Q: The target is an N-acetyltransferase from a Clostridiales bacterium: MDEVSIEFKGNKSVAFVGDSEIGVCEFNVLDGKWIIVHTEVNSNYRGSGIAKKLLDRVVAEARNKNIKIIPKCEYAIKVMVGKNEYSDVIE

The starting binder is a nanobody: QVQLVESGGGLVQAGGSLRLSCAASGYTSGIKIMGWYRQAPGKERELVAGILIRSGYTYYADSVKGRFTISRDNAKNTVYLQMNSLKPEDTAVYYCAAYARLGRLSWYWGQGTQVTVSS

Here is the predicted structure of the unmutated complex.
């Protein structure tokens, strides 16, 4: 019952427990690029790696579409900037 | 509720300037992003500029970089779009938008203000 699922929905990834949204990674589309503007996880679920799962779901979609990402929210900057793991998708 | 009221639109000749304002009222403590979108007739709404409230980071469409500046007045929960060197292609209805948590995270929109740039 406490299993977390991640869905990609338009211009965000969303984490669910059952029907409840418990986290999000939101981006804006700008000139064919994705600007990651907000990442948030419900405080009851922090420390479970959910924020990274949300981010990586957006990254996976961007990779599949050959789209570059510009991280602008604090979490996305911390995780992506200067990291070899994301060098192929960061603009 | 978050209410957004735009002002400052109008008719201007190419090369001219306009300054748009967007005042946010109601439950404003949950606003995380404010920005400007535009929609020309027969086209989809497109992002023009945004500002992250906490960090102050700004971002712009390539078509307006160097010509448009988004800024905010922290004391008034107001954002501005200074539009310089206007072109006929900038003609559109300009919408203020806010990304805010009121329970859940959602986008909130103003009613729009018309900007018309004549050649």
């Amino acid at each position: 019952m406490d299993e977390v699922s991640i869905e990609f929905k338009g211009n965000k990834s969303v984490a669910f427990v059952g029907d409840s949204e418990i986290g999000v990674c939101e981006f804006n589309v700008l000139d064919g690029k994705w600007i990651i503007v907000h990442t948030e996880v419900n405080s009851n679920y922090r420390g479970s790696g959910i924020a990274k799962k949300l981010l990586d779901r957006v990254v996976a979609e961007a990779r599949n579409k050959n789209i570059k990402i510009i991280p602008k929210c604090e979490y996305a900057i911390k995780v992506m900037v200067g990291k070899n793991e994301y060098s192929d998708v960061i603009e | 509720q978050v209410q957004l009221v735009e002002s400052g639109g109008g008719l201007v000749q190419a090369g001219g300037s306009l300054r748009l304002s967007c005042a946010a009222s109601g439950y404003t403590s949950g606003i995380k992003i404010m920005g400007w979108y535009r929609q020309a007739p027969g086209k989809e709404r497109e992002l023009v500029a945004g500002i992250l409230i906490r960090s102050g980071y700004t971002y712009y469409a390539d078509s307006v970089k160097g010509r448009f500046t988004i800024s905010r007045d922290n004391a008034k929960n107001t954002v501005y779009l200074q539009m310089n060197s206007l072109k006929p292609e900038d003609t559109a209805v300009y919408y203020c938008a806010a990304y805010a948590r009121l329970g859940r995270l959602s986008w909130y929109w103003g009613q729009g203000t018309q900007v018309t740039v004549s050649s």

How does it sit on the target?

A: Every structure and binding outcome here is computed, not measured. Numbering runs sequentially along each chain, without an antibody scheme.

The nanobody lies mainly across the target's strands. In CDR1, Lys32 touches target His38 and Ile33 touches target Val37. In CDR2, Leu52 rests on target Val37 and Lys72, Arg54 pairs with target Glu74, and Tyr57 meets target Ile77. Binder Tyr59 hydrogen-bonds to target Asn28 and covers target Leu30, Ile35 and Val37. In CDR3, Tyr99 and Trp107 reach target Glu26, while Arg101 pairs with target Glu40. Framework residues Leu47 and Asp62 also make contact.

Q: That design is the first parent. Tyr57→Leu replaces the ring against target Ile77. How does this mutant bind by comparison?

A: It is predicted to bind far more weakly, with no reliable placement on the target. In this parent, leucine may be unable to replace the support the ring gives.

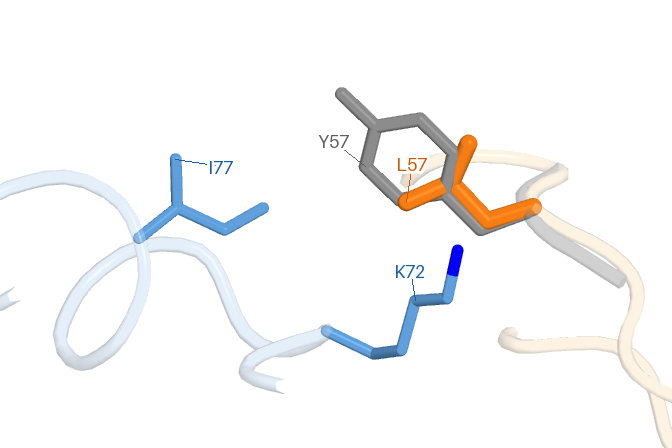
Tyr57→Leu is overlaid on the parent's pose, with the old side chain gray, the new one orange, and target Lys72 and Ile77 blue. Each close-up shows one of several predicted models, with close polar atoms joined by dashes; the description keeps to bonds found in a majority of the models.

Q: Leu52→Ile alters a residue touching target Val37 and Lys72. Is affinity enhanced?

A: Yes, predicted affinity is enhanced, and this becomes the parent. Ile52 keeps both contacts, and binder Thr58 gains a backbone hydrogen bond to target Lys72. Branching nearer the backbone may help settle CDR2.

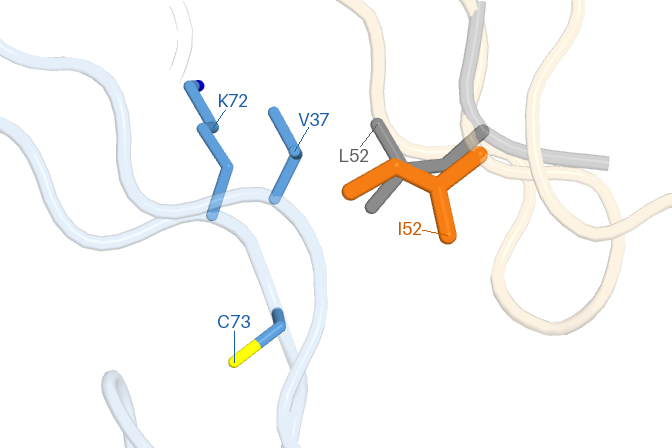
Leu52→Ile is shown with target Val37, Lys72 and Cys73.

Q: Binder Tyr57 now touches target Lys72 and Ile77. What happens to binding with Tyr57→Arg?

A: It is predicted to fall sharply, and no dependable pose emerges. A positive charge beside target Lys72 is a plausible cause.

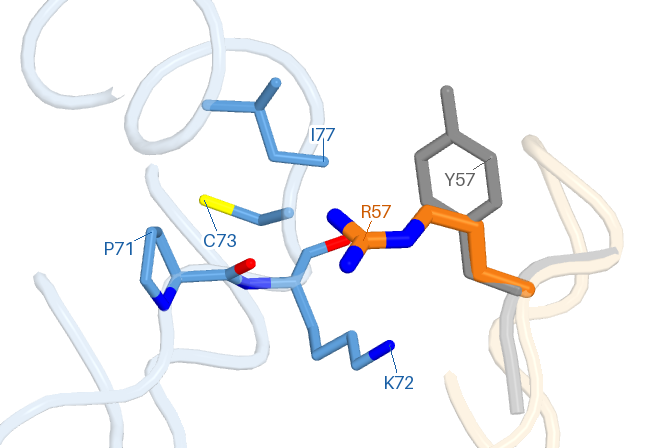
Tyr57→Arg is overlaid on the parent's pose near target Pro71, Lys72, Cys73 and Ile77.

Q: Binder Tyr59 hydrogen-bonds to target Asn28, and binder Tyr99 to target Glu26. Is Tyr59→Trp/Tyr99→Phe a worse binder?

A: Yes, it is expected to bind far worse, and its position is uncertain. Both hydroxyls disappear and tryptophan adds bulk, so either substitution could be responsible.

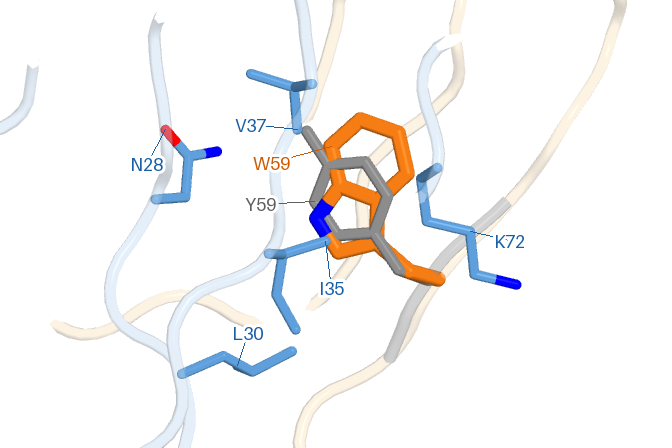
Tyr59→Trp is overlaid on the parent's pose among target Asn28, Leu30, Ile35, Val37 and Lys72.

Q: Arg54→Ile/Tyr59→Gly changes the partners of target Glu74 and Asn28. How does it compare with the parent?

A: Modelled binding is much weaker, without a convincing pose. Losing a salt bridge and an entire aromatic side chain could both matter, but their effects cannot be separated.

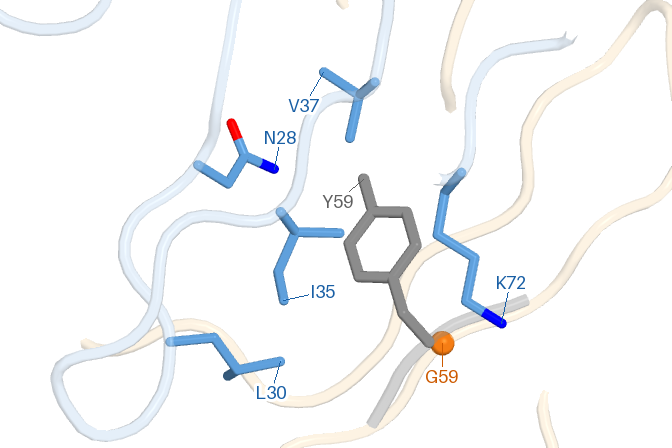
Tyr59→Gly is placed on the parent's pose beside target Asn28, Leu30, Ile35, Val37 and Lys72.

Q: Binder Thr58 has a backbone hydrogen bond to target Lys72. Does Thr58→Leu enhance affinity?

A: Yes, computed affinity rises, making this the parent. Leu58 has no consistent target contact, though binder Tyr59 now leans on target Asn28. Binder Tyr57 loses target Ile77, binder Tyr59 loses target Lys72, and binder Asp62 loses its salt bridge to target Lys33. These shifts do not readily explain the gain.

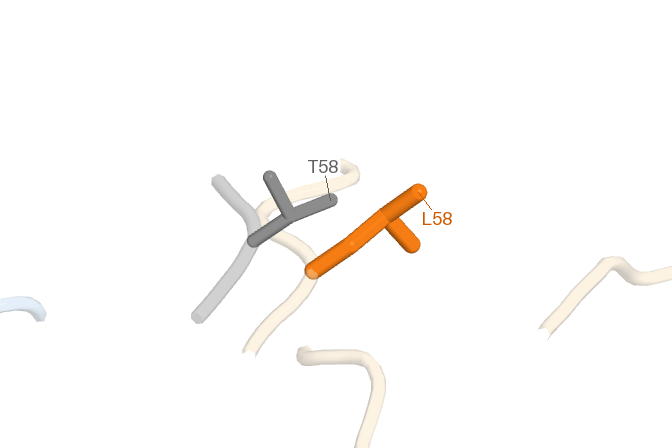
Thr58→Leu is shown with no target residue near enough to draw.

Q: Binder Tyr57 still rests on target Lys72. What happens with Tyr57→Phe?

A: Binding is predicted to go down, so tyrosine stays. Phenylalanine keeps that contact, which suggests that the hydroxyl helps in this parent, although no partner for it is evident.

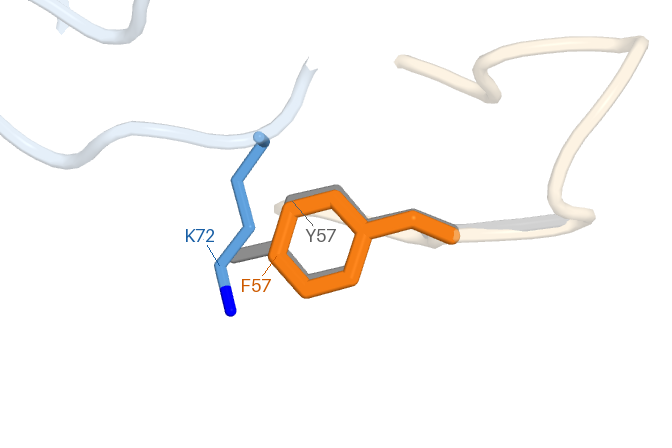
Tyr57→Phe is shown beside target Lys72.

Q: Ile33→Val shortens a side chain touching target Val37. Is the binder worse for it?

A: No, it is predicted to bind better and becomes the parent. Val33 still touches target Val37, so the smaller side chain may simply fit more comfortably.

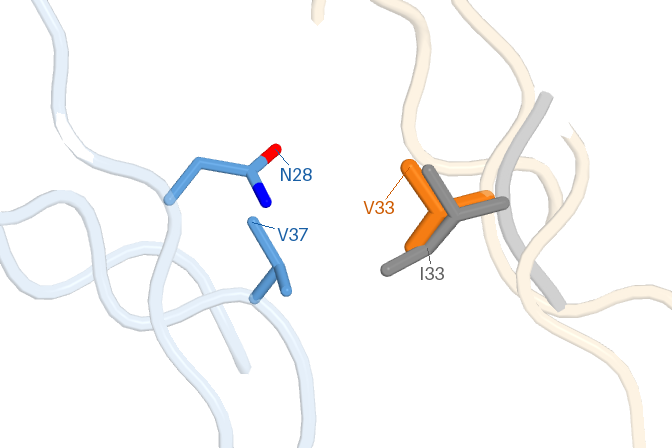
Ile33→Val is shown with target Asn28 and Val37.

Q: Ile52→Leu restores the starting residue against target Val37 and Lys72. How does this mutant bind?

A: Far more weakly than the parent in the prediction, with no trustworthy pose. This agrees with the earlier preference for isoleucine. Since the starting design docks with leucine, the intervening substitutions may have made shape here more critical.

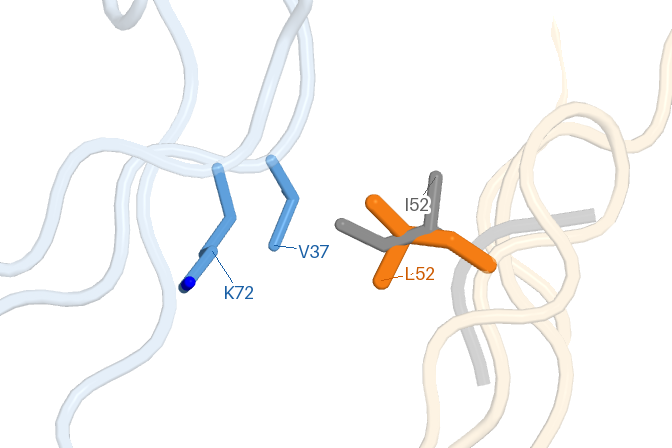
Ile52→Leu is overlaid on the parent's pose beside target Val37 and Lys72.

Q: Binder Tyr59 hydrogen-bonds to target Asn28 and covers target Leu30, Ile35 and Val37. Does Tyr59→Phe enhance affinity?

A: No, predicted affinity is greatly diminished. Phe59 retains target Leu30 and Ile35 but loses Asn28 and Val37. Only the hydroxyl is removed, so its hydrogen bond probably anchors the ring.

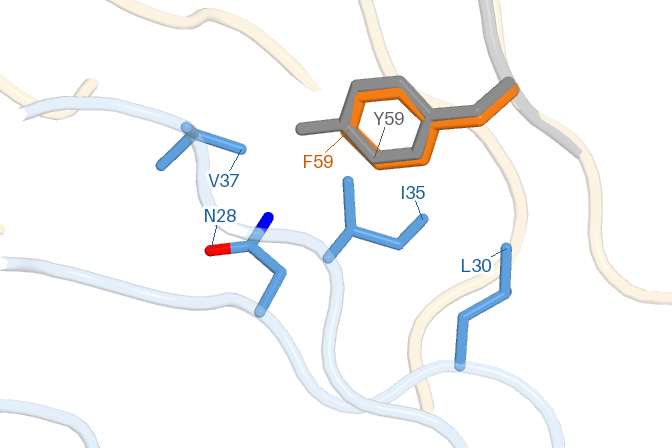
Tyr59→Phe is shown among target Asn28, Leu30, Ile35 and Val37.

Q: Val33→Phe/Tyr59→Phe changes two residues touching target Val37. What happens to binding?

A: It is expected to drop steeply, and the mutant has no settled placement. The missing hydroxyl could be enough, leaving the effect of a larger residue 33 unknown.

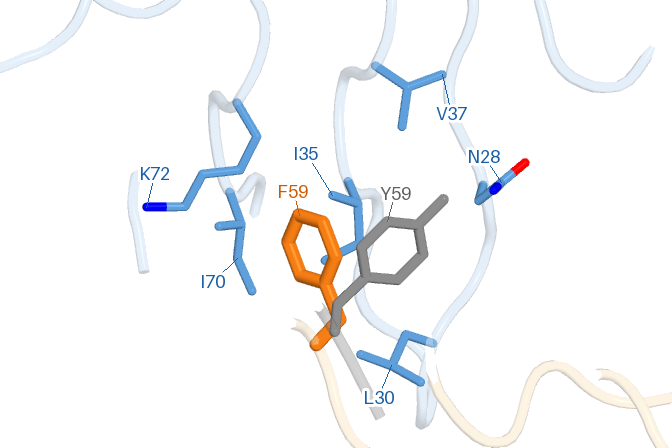
Tyr59→Phe is shown with target Asn28, Leu30, Ile35, Val37, Ile70 and Lys72.

Q: Binder Arg104 pairs with target Glu21 and lies near target Lys12. Is Arg104→His a worse binder?

A: No, it is predicted to bind about the same, and the parent stays. His104 makes no lasting target contact. Losing an attraction and a repulsion together may roughly cancel out.

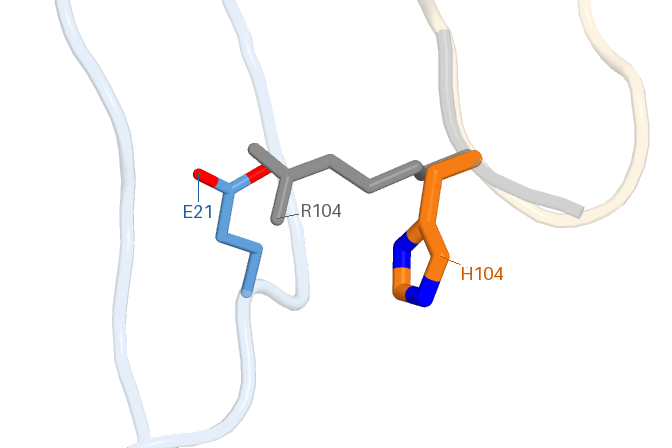
Arg104→His is shown near target Glu21.

Q: Tyr59→Ile/Arg104→Val replaces the partners of target Asn28 and Glu21. How does it compare?

A: Computed binding is far weaker, with no reliable pose. Position 59 is the likelier cause, since isoleucine lacks both ring and hydroxyl, but neither substitution is isolated.

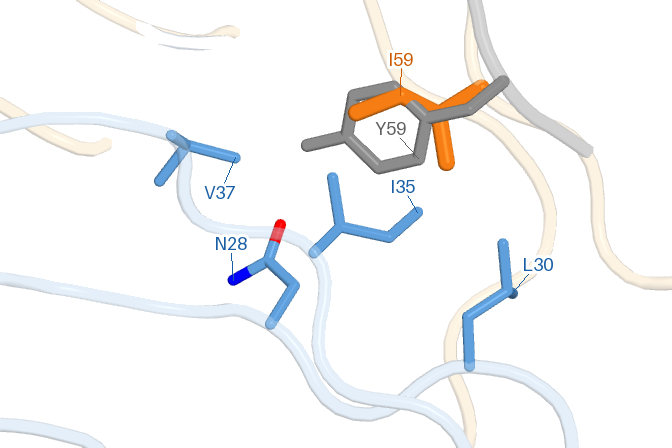
Tyr59→Ile is placed on the parent's pose among target Asn28, Leu30, Ile35 and Val37.

Q: Binder Lys32 touches target His38, while binder Arg54 now touches target Glu74 without a salt bridge. Does Lys32→Leu/Arg54→Lys enhance affinity?

A: Yes, modelled affinity is enhanced, and both carry forward. Leu32 rests on target His38 and Lys54 forms a salt bridge with target Glu74, although binder Tyr59 loses target Val37. Nonpolar packing on the histidine ring, better charge pairing, or both may contribute.

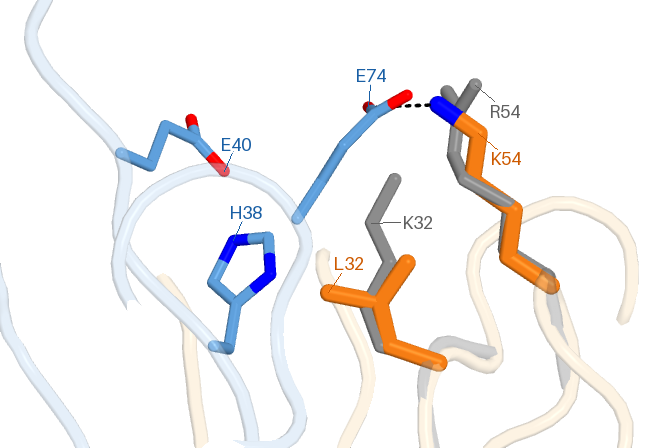
Lys32→Leu/Arg54→Lys is shown with target His38, Glu40 and Glu74.

Q: Leu32→Arg/Ile52→Leu/Lys54→Arg/Ser106→Thr changes residues touching target His38, Val37, Lys72 and Glu74, plus a serine without regular contact. What happens to binding?

A: It is predicted to plunge, leaving the pose unresolved. Ile52→Leu is a suspect because it is damaging alone in an earlier parent, but the others may contribute.

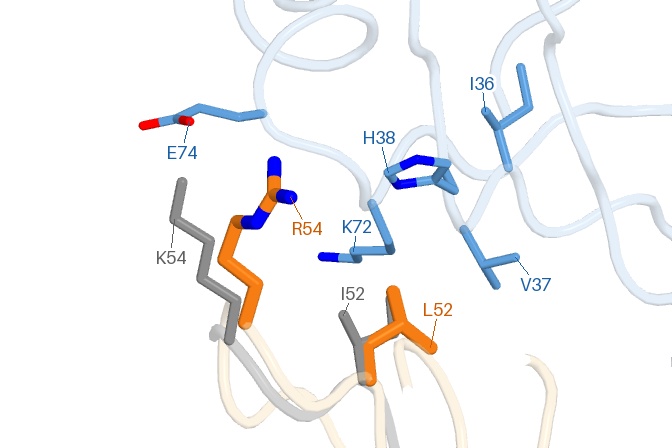
Ile52→Leu/Lys54→Arg is overlaid on the parent's pose near target Ile36, Val37, His38, Lys72 and Glu74.

Q: Binder Arg101 forms a salt bridge with target Glu40. Is the binder worse after Arg101→Leu?

A: Yes, predicted binding is much worse, with no credible placement. Leucine cannot pair with the carboxylate, which suggests that this salt bridge is an important anchor.

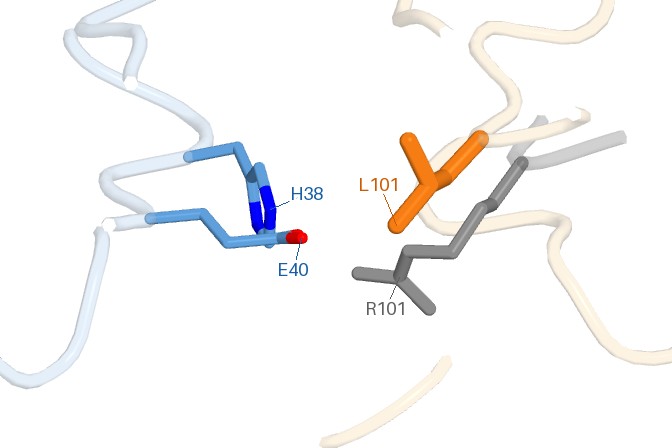
Arg101→Leu is placed on the parent's pose beside target His38 and Glu40.

Q: Consider Tyr57→Leu/Leu58→Thr/Leu105→Phe/Trp107→Tyr. In the binder, Tyr57 touches target Lys72, Leu58 has no stable contact, and Leu105 only grazes target Val24, His38 and Glu40. Trp107 hydrogen-bonds to target Glu26 and rests on target Asn28. How does this mutant bind?

A: It is predicted to bind more tightly and becomes the parent. Leu57 touches target Lys72, and Thr58 regains its backbone hydrogen bond there. Phe105 settles against target Val24, His38 and Glu40, while Tyr107 hydrogen-bonds to target Glu26 and Asn28. Binder Tyr59 trades packing against target Asn28 for Val37 and Lys72, keeping its hydrogen bond.

The fuller CDR3 contacts may explain the gain, but no substitution can take sole credit. Tyr57→Leu is very harmful in the starting design, so its cost apparently depends on the surrounding sequence.

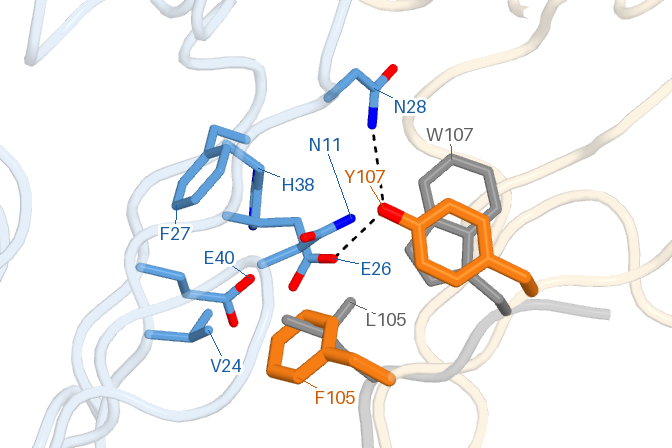
Trp107→Tyr/Leu105→Phe is shown with target Asn11, Val24, Glu26, Phe27, Asn28, His38 and Glu40.

Q: Tyr59→Leu/Arg101→Tyr replaces partners of target Asn28 and Glu40. Is affinity enhanced?

A: No, computed affinity is greatly diminished, and no clear pose emerges. The mutant gives up a hydrogen bond and a salt bridge that single substitutions each suggest are important.

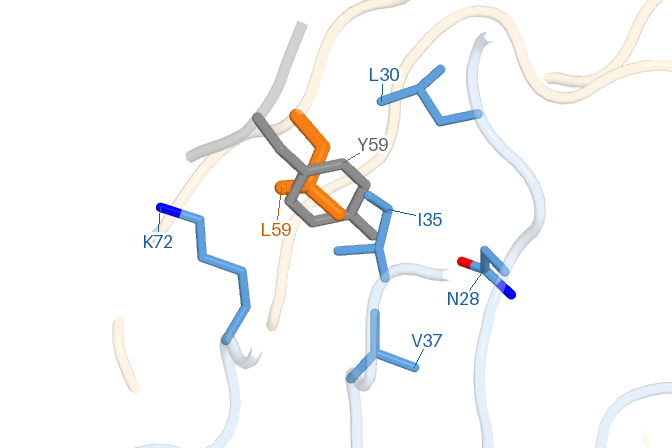
Tyr59→Leu is shown among target Asn28, Leu30, Ile35, Val37 and Lys72.

Q: Binder Ile52 sits against target Val37 and Lys72. What happens with Ile52→Phe?

A: Binding is expected to fall a long way. Phe52 keeps both contacts and adds target Cys73. However, binder Val33 loses target Val37, binder Leu47 loses target Asn28, and binder Thr58 loses its hydrogen bond to target Lys72. The larger ring probably wedges the surfaces apart.

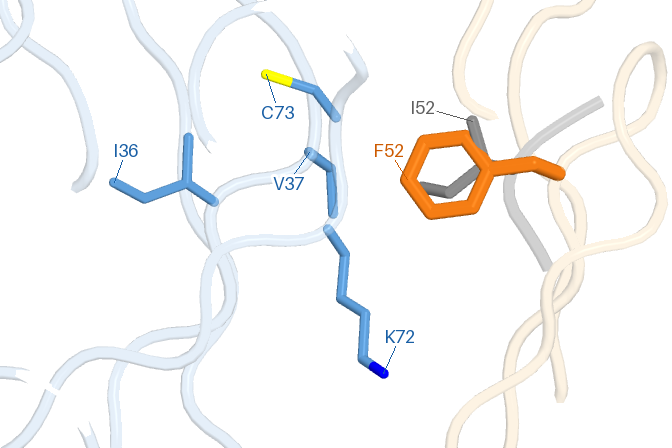
Ile52→Phe is shown with target Ile36, Val37, Lys72 and Cys73.

Q: Which design is best overall?

A: The one carrying Lys32→Leu/Ile33→Val/Leu52→Ile/Arg54→Lys/Tyr57→Leu/Leu105→Phe/Trp107→Tyr. It is predicted to bind far better than the start, with a confidently modelled interface.

Its sequence is: QVQLVESGGGLVQAGGSLRLSCAASGYTSGILVMGWYRQAPGKERELVAGIIIKSGLTYYADSVKGRFTISRDNAKNTVYLQMNSLKPEDTAVYYCAAYARLGRFSYYWGQGTQVTVSS

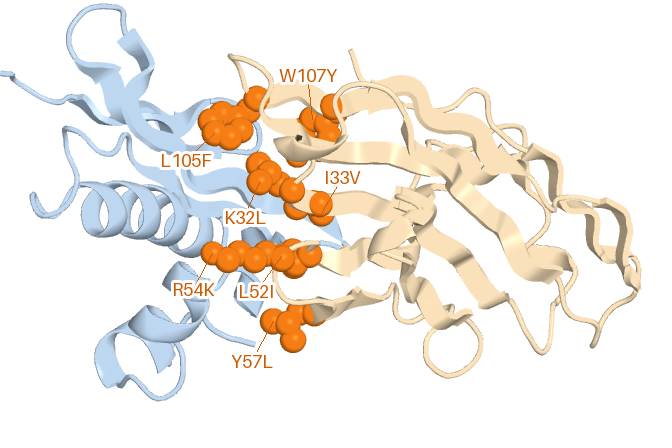
The whole complex is shown with the target pale blue, the binder pale orange, and side chains that differ from the start as orange spheres.

Q: What does this target want from a binder?

A: The predictions favor tyrosine at binder position 59, with its ring over target Leu30, Ile35 and Val37 and its hydroxyl at target Asn28. They also favor binder Arg101 opposite target Glu40, and compact, branched side chains against target Val37, namely binder Ile52 and Val33.

Other preferences rest on combined substitutions: Leu32 against target His38, Lys54 opposite target Glu74, Phe105 over target Val24, His38 and Glu40, and Tyr107 bridging target Glu26 and Asn28. Binder Tyr99 also hydrogen-bonds to target Glu26, though it is never changed alone. Binder positions 57 and 58 appear to depend on context, while 104 tolerates histidine.

The predictions argue against replacing binder Tyr59, even with phenylalanine, removing the charge at 101, using leucine or phenylalanine at 52, or putting arginine at 57 beside target Lys72.